User: The target is an antitoxin VbhA domain-containing protein from Planctomycetota.
Target sequence: MSATATPSVLDRMLDPVRDCLTPEVARRILALRADPVTQAKLDEYAEKNAGGTITPAELDEYDAMVQAGNMIAVLQAKARAVVGR
Starting antibody Fv, numbered sequentially along each chain: VH: QVQLVQSGGEVKKPGASVKVSCKASGYTRTLTNISWVRQAPGQGLEWMGWIFPFLGETKYAQKVQGRVSMTIDTHTSTANMELRSLRSDDTAVYYCAKGAPPWSSLGRGYGLDVWGQGTTVTVSS VL: DVVMTQSPLSLPVTLGQPASISCRSSQSLLDSDGNNFLSWFQQRPGQSPRRLIYKASNRASGVPDRFSGSGSGTDFTLKISRVEAEDVGVYYCMQILQLPATFGGGTKVEIK

Predicted structure:
Amino acid sequence: MSATATPSVLDRMLDPVRDCLTPEVARRILALRADPVTQAKLDEYAEKNAGGTITPAELDEYDAMVQAGNMIAVLQAKARAVVGR
Amino acid sequence: QVQLVQSGGEVKKPGASVKVSCKASGYTRTLTNISWVRQAPGQGLEWMGWIFPFLGETKYAQKVQGRVSMTIDTHTSTANMELRSLRSDDTAVYYCAKGAPPWSSLGRGYGLDVWGQGTTVTVSS
Amino acid sequence: DVVMTQSPLSLPVTLGQPASISCRSSQSLLDSDGNNFLSWFQQRPGQSPRRLIYKASNRASGVPDRFSGSGSGTDFTLKISRVEAEDVGVYYCMQILQLPATFGGGTKVEIK
Repeated sequence: MSATATPSVLDRMLDPVRDCLTPEVARRILALRADPVTQAKLDEYAEKNAGGTITPAELDEYDAMVQAGNMIAVLQAKARAVVGR
Repeated sequence: QVQLVQSGGEVKKPGASVKVSCKASGYTRTLTNISWVRQAPGQGLEWMGWIFPFLGETKYAQKVQGRVSMTIDTHTSTANMELRSLRSDDTAVYYCAKGAPPWSSLGRGYGLDVWGQGTTVTVSS
Repeated sequence: DVVMTQSPLSLPVTLGQPASISCRSSQSLLDSDGNNFLSWFQQRPGQSPRRLIYKASNRASGVPDRFSGSGSGTDFTLKISRVEAEDVGVYYCMQILQLPATFGGGTKVEIK
């Protein structure tokens, strides 16, 4: 089973979002940044995860943050297509 | 803790192919991007390419473009790198390494935070 | 491609003394948010690389505080305040701001 099938399904499901975006909205999506508090927590969890000190509760929160980041990456890929790169 | 465990070393003849696997354990619920880096005997580190399964995206270094395929099976948390048409200068230790999740500018600064133990591939006639 | 140049290539050091390694990039690694996307790795003899520093100056988890990184833009430095026997190995800088990811040529640290 191909590892790329899962991203292809989500990518395909989100393709219609391109039709909802004006170039102005697309540019704002491309500029999205985590707020400083969220960024600090993400940095902390990434290091704890790599170093093996992350707790199960922290890992659950980290997993949710990672999934949200992956979704944002897909949305930004769609926005990039709208503005032509 | 996150660990990357690679398949065992291999000896190949020129013209053959090799497939190196890299299995992630620990945090495996959302597999992030995986890079492959090789190191010829006595030489430095050379990035070969990367795969980001969430976008279905691969990027390969120019030197191996056309001869390499990278995949990830998210069900088994296993990345695979296949290098075809092997040449003697492909003799190296091959490493997998994971990056941080991609979010625009956030993931790039944390690249290659966990490395596998390496897989020695020897290409000789 | 972004060229990463390290110096020195070989660095013999007396135990307990400081060590300093330089890395220069052919393009700025500073992004618009003020982050320098430069990492440092240690490779002990016979081992895989281990990340020491990310974003130029942040120590990775489990890295002793005798290691520190500094610099901005195109010029970066890794310092070991007091070299210990376990610090023997080759040190690499790396960028992944632009693909392909590129490494410096390495600096071999030895105890003399």

Expert: All structures and outcomes here are computed predictions, unverified by measurement.

User: How do heavy proline 102 to histidine, tryptophan 103 to leucine and aspartate 113 to isoleucine affect binding?

Expert: Positively, the predictions say, making this mutant the incumbent. Heavy His102 hydrogen-bonds to target Gln39, whereas proline only grazed the target. Heavy Leu103 trades target Gly69 and Ile72 for Leu42 and a backbone hydrogen bond to Gln39. Heavy Ile113 covers target Ala46 as well as Ala50, plausibly suiting their methyl groups better than aspartate. The credit cannot be divided.

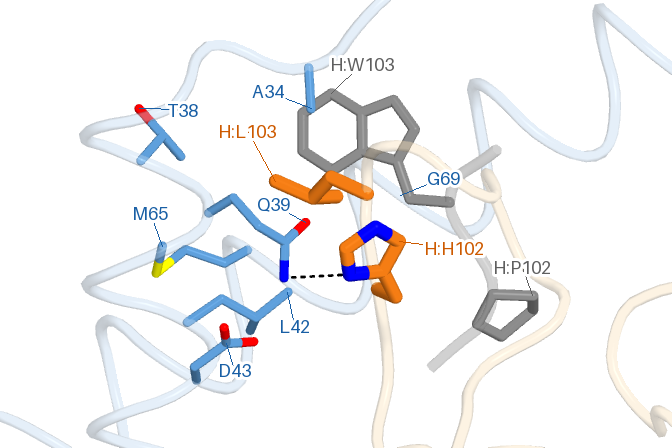
Heavy tryptophan 103 to leucine and proline 102 to histidine near target Gln39, with old side chains gray, new ones orange and target residues blue. In every panel, a dashed line is a polar contact in that particular model; the text counts only contacts that most of the models share.

User: Would heavy leucine 55 to phenylalanine and histidine 102 to isoleucine mature affinity?

Expert: No, predicted affinity erodes. Heavy Phe55 exchanges target Ala77 for Asp11 and Ala73. Heavy Ile102, lacking a polar side chain, loses the hydrogen bond to target Gln39, which may contribute.

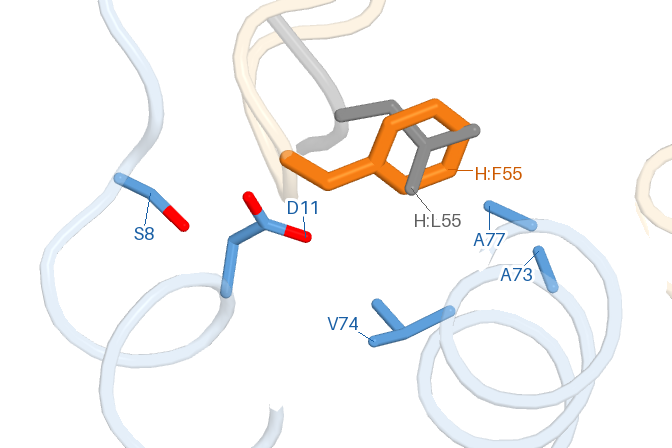
Heavy leucine 55 to phenylalanine near target Asp11 and Val74.

User: What happens with heavy threonine 58 to aspartate and light tyrosine 54 to leucine?

Expert: Predicted binding goes down. Heavy Asp58 gains contact with target Thr4, but light Leu54 hardly reaches target Glu47, where tyrosine's ring rested.

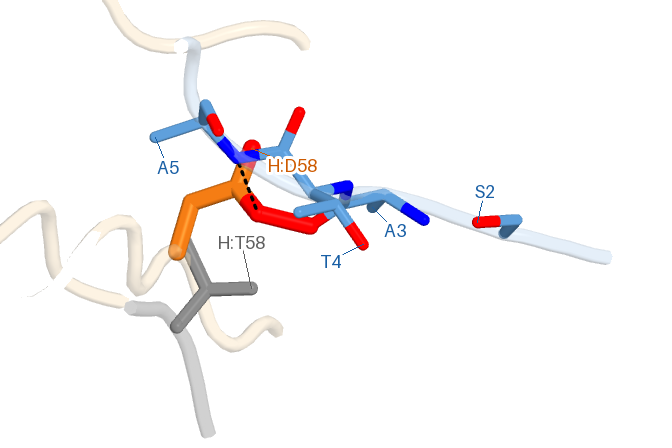
Heavy threonine 58 to aspartate near target Ala3 and Thr4.

User: What is the impact of heavy threonine 30 to serine and leucine 55 to asparagine?

Expert: Positive, by prediction, and this becomes the incumbent. Both lose contact: heavy Ser30 only brushes target Val66, and heavy Asn55 leaves target Val74 and Ala77. The benefit may be indirect, as the backbones of heavy Arg29 and Leu31 now hydrogen-bond to target Asn70.

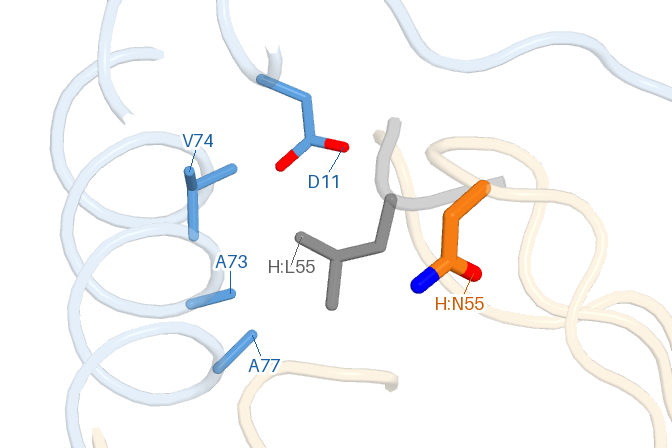
Heavy leucine 55 to asparagine near target Val74 and Ala77.

User: Are heavy arginine 29 to asparagine, isoleucine 113 to glycine and valine 114 to isoleucine affinity-maturing?

Expert: No, modelled affinity erodes sharply. The pose shifts, and heavy Asn29 loses arginine's salt bridge to target Asp63 and backbone bond to Asn70. Heavy Gly113 has no side chain to cover target Ala46, Glu47 and Ala50, and heavy Ile114 makes up only the last contact.

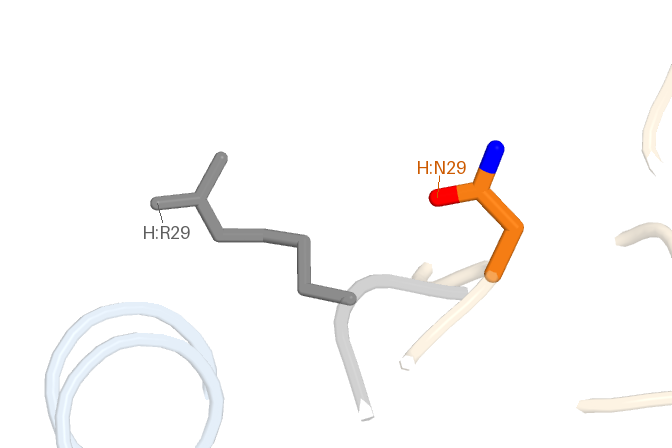
Heavy arginine 29 to asparagine, with no target residue close enough to draw.

User: How does binding respond to heavy arginine 29 to lysine, serine 104 to isoleucine and tyrosine 110 to phenylalanine, plus light tyrosine 54 to valine?

Expert: It is expected to fall steeply. Heavy Lys29 still pairs with target Asp63, and heavy Ile104 adds nonpolar contacts. However, heavy Phe110 lacks the hydroxyl to bond with target Asp43, and light Val54 withdraws from target Asp43 and Glu47. Poorer coverage of these acids may outweigh the gains.

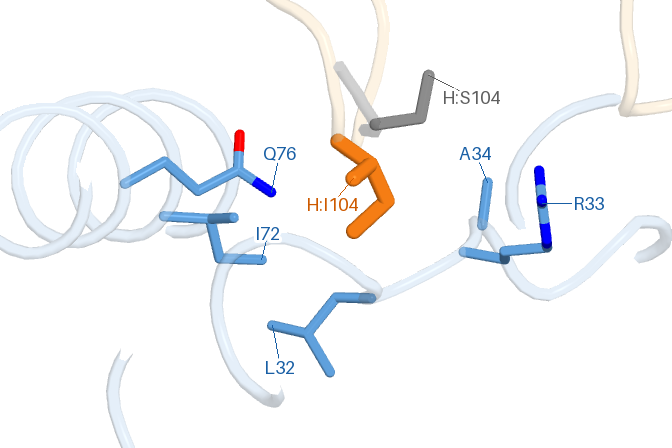
Heavy serine 104 to isoleucine near target Leu32, Arg33 and Ile72.

User: How would you describe the impact of heavy tyrosine 27 to tryptophan, leucine 103 to tryptophan and glycine 109 to isoleucine, plus light serine 61 to glycine?

Expert: Positive in the predictions, so this is the new incumbent. In a shifted pose, heavy Trp103 trades target Leu42 for Gly69 and a backbone-to-backbone hydrogen bond with Ala34, while heavy Arg29 gains a salt bridge to target Asp60. These may offset heavy Trp27 abandoning tyrosine's contacts around target Asp63. Heavy Ile109 makes no lasting contact, and light Gly61 retains the backbone bond to target Glu47.

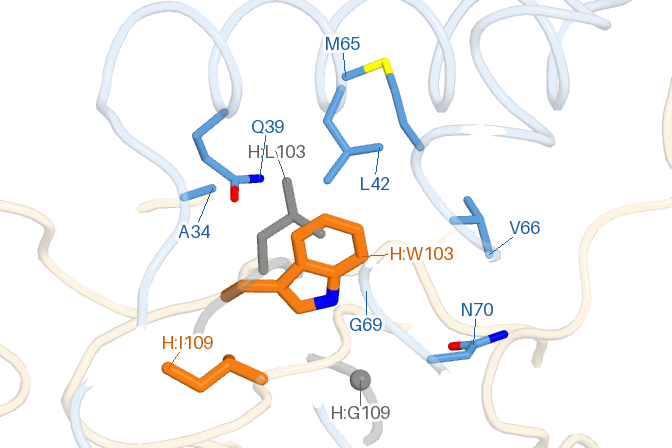
Heavy leucine 103 to tryptophan and glycine 109 to isoleucine, with target Ala34 and Gly69.

User: Would heavy leucine 31 to serine and tryptophan 103 to leucine mature affinity?

Expert: No, computed affinity declines. Heavy Ser31 loses the backbone bond to target Asn70, and heavy Leu103 the one to target Ala34. Heavy Arg29's salt bridges also disappear, so either loop could be responsible.

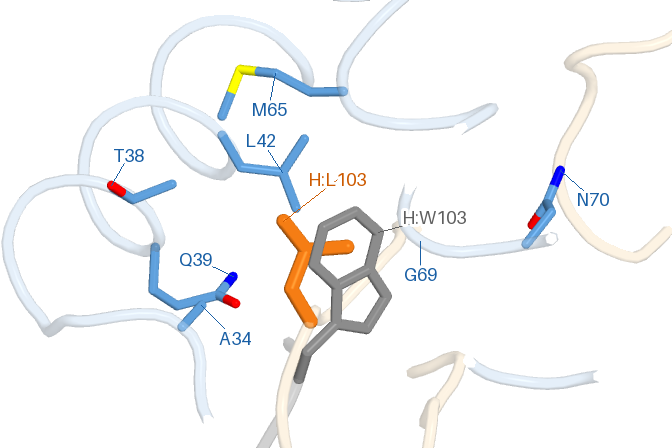
Heavy tryptophan 103 to leucine near target Ala34 and Leu42.

User: What happens with heavy tyrosine 110 to arginine and isoleucine 113 to arginine, plus light lysine 55 to methionine and glycine 61 to arginine?

Expert: Predicted binding plummets. No reliable pose emerges, so the new contacts are unknown. Methionine cannot reproduce light Lys55's salt bridge to target Asp43, and heavy Arg113 may suit the target's alanines poorly.

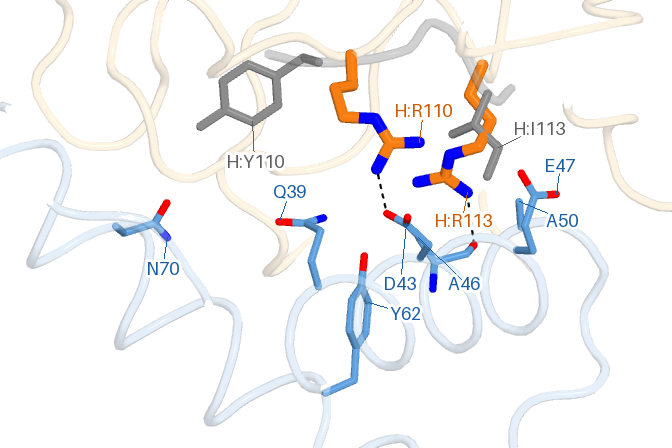
Heavy isoleucine 113 and tyrosine 110, each to arginine, with target Asp43, Ala46 and Ala50.

User: What is the effect of heavy isoleucine 51 to leucine, phenylalanine 54 to arginine and serine 105 to alanine, plus light aspartate 33 to glutamate?

Expert: Strongly negative, by prediction. The pose moves, and heavy Arg54 gives up target Leu10, Met71 and Val74, a hydrophobic patch that probably prefers phenylalanine. Heavy Ala105 leaves target Arg33, while light Glu33 preserves the salt bridge there. Heavy position 51 stays off the interface.

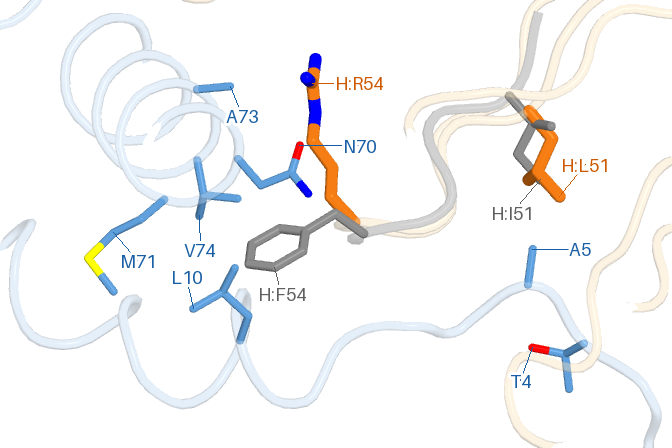
Heavy phenylalanine 54 to arginine and isoleucine 51 to leucine, with target Leu10 and Met71.

User: Do heavy leucine 31 to serine and tryptophan 103 to leucine mature affinity alongside light glycine 61 to serine?

Expert: No, predicted affinity erodes. Heavy Ser31 keeps its backbone bond this time, and light Ser61 adds contact with target Glu47. Heavy Leu103 again loses the backbone bond to target Ala34, a possible contributor.

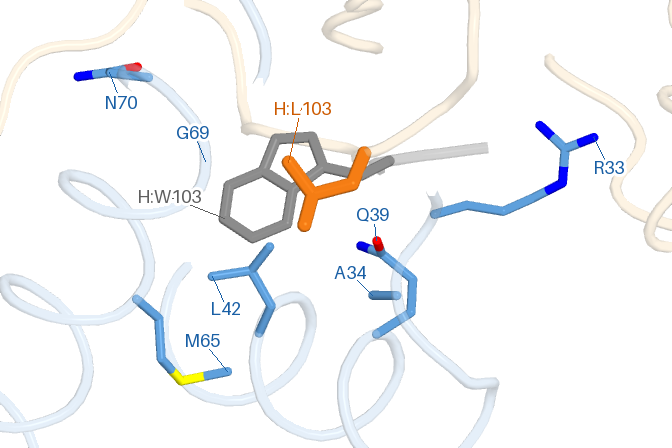
Heavy tryptophan 103 to leucine near target Ala34 and Gly69.

User: What happens to binding with heavy leucine 31 to serine and arginine 108 to leucine?

Expert: It is expected to go down. The pose shifts, heavy position 108 moves from target Ala73 to Gly69, and heavy Ser31 merely skims target Asn70. Every mutant with that serine fares worse, suggesting leucine supports the loop, though none isolates it.

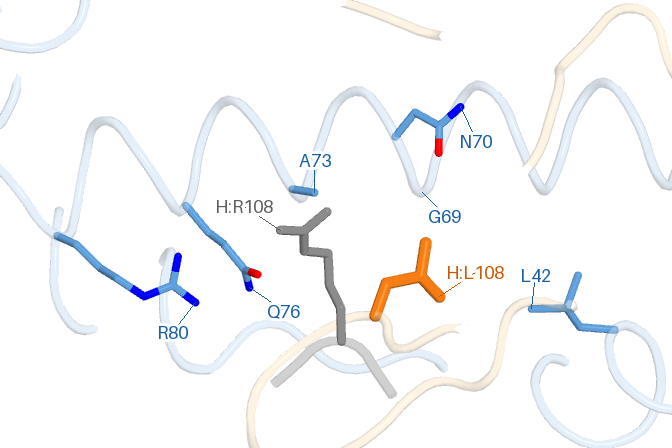
Heavy arginine 108 to leucine near target Gly69 and Ala73.

User: What is the impact of heavy phenylalanine 52 to tyrosine and light tyrosine 54 to arginine?

Expert: Strongly negative, as modelled. Heavy Tyr52 adds a hydrogen bond to target Asn70, and light Arg54 adds salt bridges to target Asp43 and Glu47, which does not explain the drop. The cost may lie elsewhere: heavy Leu31 and Pro101 lose backbone bonds to target Asn70 and Gln39, respectively.

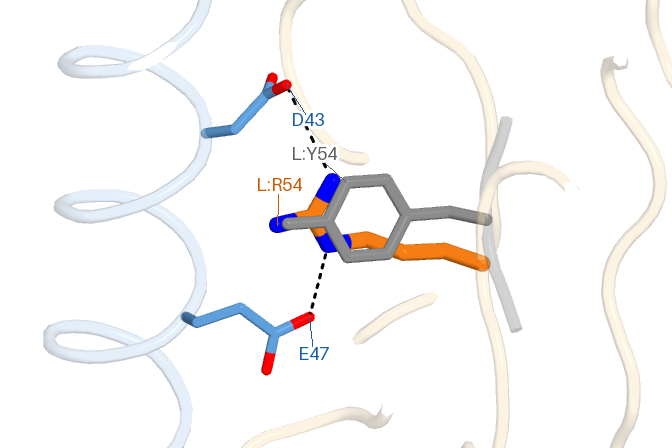
Light tyrosine 54 to arginine beside target Asp43 and Glu47.

User: Are heavy phenylalanine 54 to histidine and light tyrosine 54 to tryptophan affinity-maturing?

Expert: No, computed affinity erodes severely. Heavy His54 swaps the hydrophobic patch for hydrogen bonds to target Ser8 and Asn70, and light Trp54 adds one to target Glu47. Polar bonds compete with water and may not repay the lost nonpolar burial.

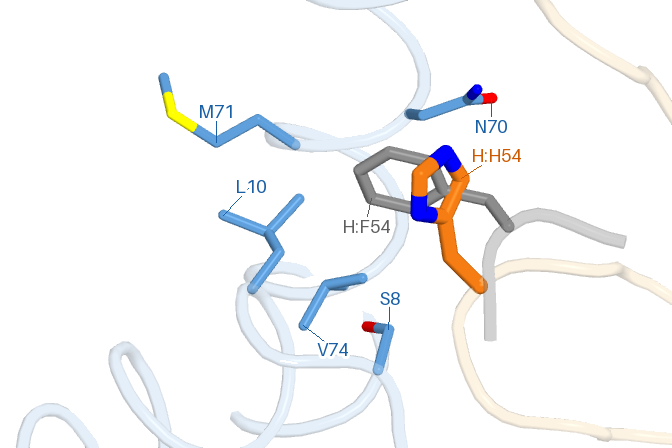
Heavy phenylalanine 54 to histidine near target Ser8, Leu10 and Asn70.

User: What happens with heavy phenylalanine 52 to valine and light tyrosine 54 to leucine?

Expert: Predicted binding drops sharply. Heavy Val52 leaves target Asn70, and light Leu54 loses target Asp43 and nearly Glu47. The smaller side chains apparently cannot span the gaps the rings filled.

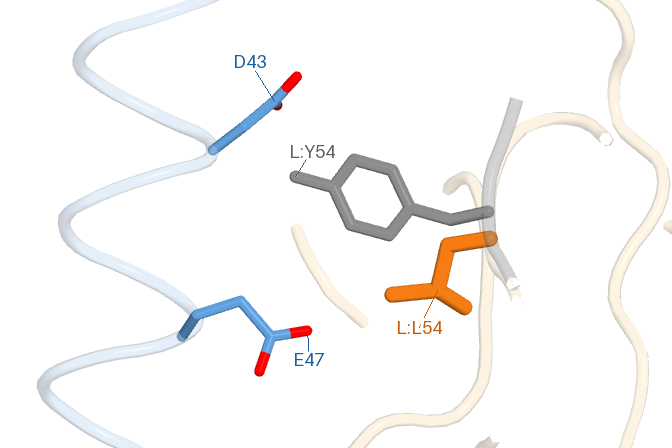
Light tyrosine 54 to leucine near target Asp43 and Glu47.

User: How would you describe the impact of heavy tryptophan 27 to phenylalanine and serine 30 to glycine?

Expert: Negligible, by prediction, so the incumbent stays. Neither ring at heavy 27 steadily engages the target. Heavy Gly30 replaces contact with target Tyr62 and Val66 with a backbone bond to Asp63, perhaps compensating for heavy Arg29's lost salt bridge there.

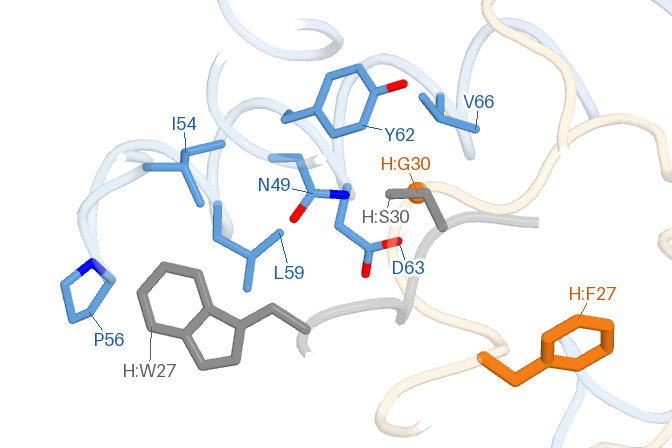
Heavy serine 30 to glycine and tryptophan 27 to phenylalanine, with target Tyr62 and Asp63.

User: Would heavy isoleucine 51 to phenylalanine, serine 104 to glutamate and isoleucine 113 to glycine, plus light aspartate 33 to glutamate, mature affinity?

Expert: No, modelled affinity erodes greatly. The pose shifts, and target Arg33's salt bridge simply passes from light position 33 to heavy Glu104. Heavy Phe51 makes no stable contact. Heavy Gly113 again uncovers target Ala46, Glu47 and Ala50, a plausible cost.

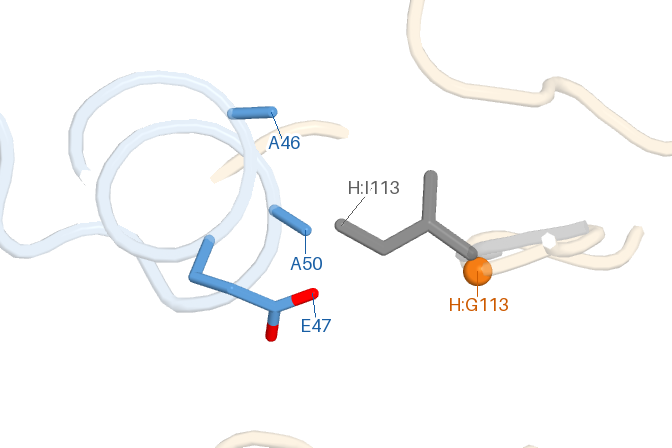
Heavy isoleucine 113 to glycine near target Ala46, Glu47 and Ala50.

User: Which design is best overall, and what does this target want?

Expert: The incumbent, predicted to bind far better than the start, carries the new residues heavy Trp27, Ser30, Asn55, His102, Ile109 and Ile113 and light Gly61, with heavy Trp103 restored.

Final sequence: VH: QVQLVQSGGEVKKPGASVKVSCKASGWTRSLTNISWVRQAPGQGLEWMGWIFPFNGETKYAQKVQGRVSMTIDTHTSTANMELRSLRSDDTAVYYCAKGAPHWSSLGRIYGLIVWGQGTTVTVSS VL: DVVMTQSPLSLPVTLGQPASISCRSSQSLLDSDGNNFLSWFQQRPGQSPRRLIYKASNRAGGVPDRFSGSGSGTDFTLKISRVEAEDVGVYYCMQILQLPATFGGGTKVEIK

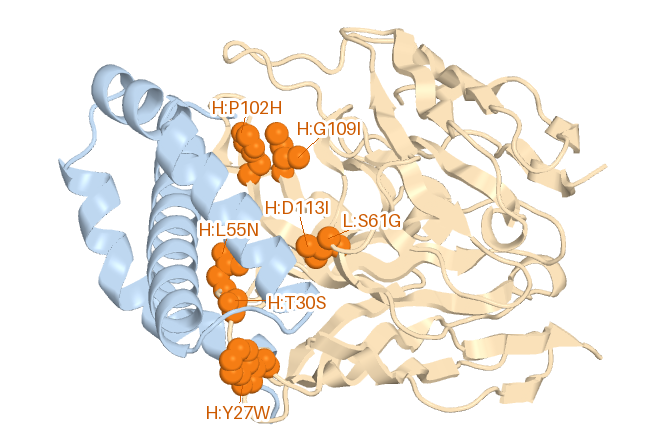
The final complex, with target pale blue, binder pale orange and side chains that differ from the start as orange spheres.

Because substitutions come in groups, individual preferences are inferences. The predictions favor hydrophobic side chains at the nonpolar patches: heavy Phe54 on target Leu10, Met71 and Val74, heavy Trp103 on target Ala34 and Gly69, and heavy Ile113 on target Ala46 and Ala50.

They also favor keeping charges paired: heavy Arg29 with target Asp60 and Asp63, and light Asp33, Arg51 and Lys55 with target Arg33, Glu47 and Asp43, respectively. Light Tyr54 suits target Asp43 and Glu47, heavy Phe52 and the heavy Leu31 backbone meet target Asn70, and heavy residues 101 to 103 engage target Gln39.

The predictions discourage glycine at heavy 113, serine at heavy 31, polar residues at heavy 54, and replacing heavy Phe52 or light Tyr54, even when that adds hydrogen bonds or salt bridges.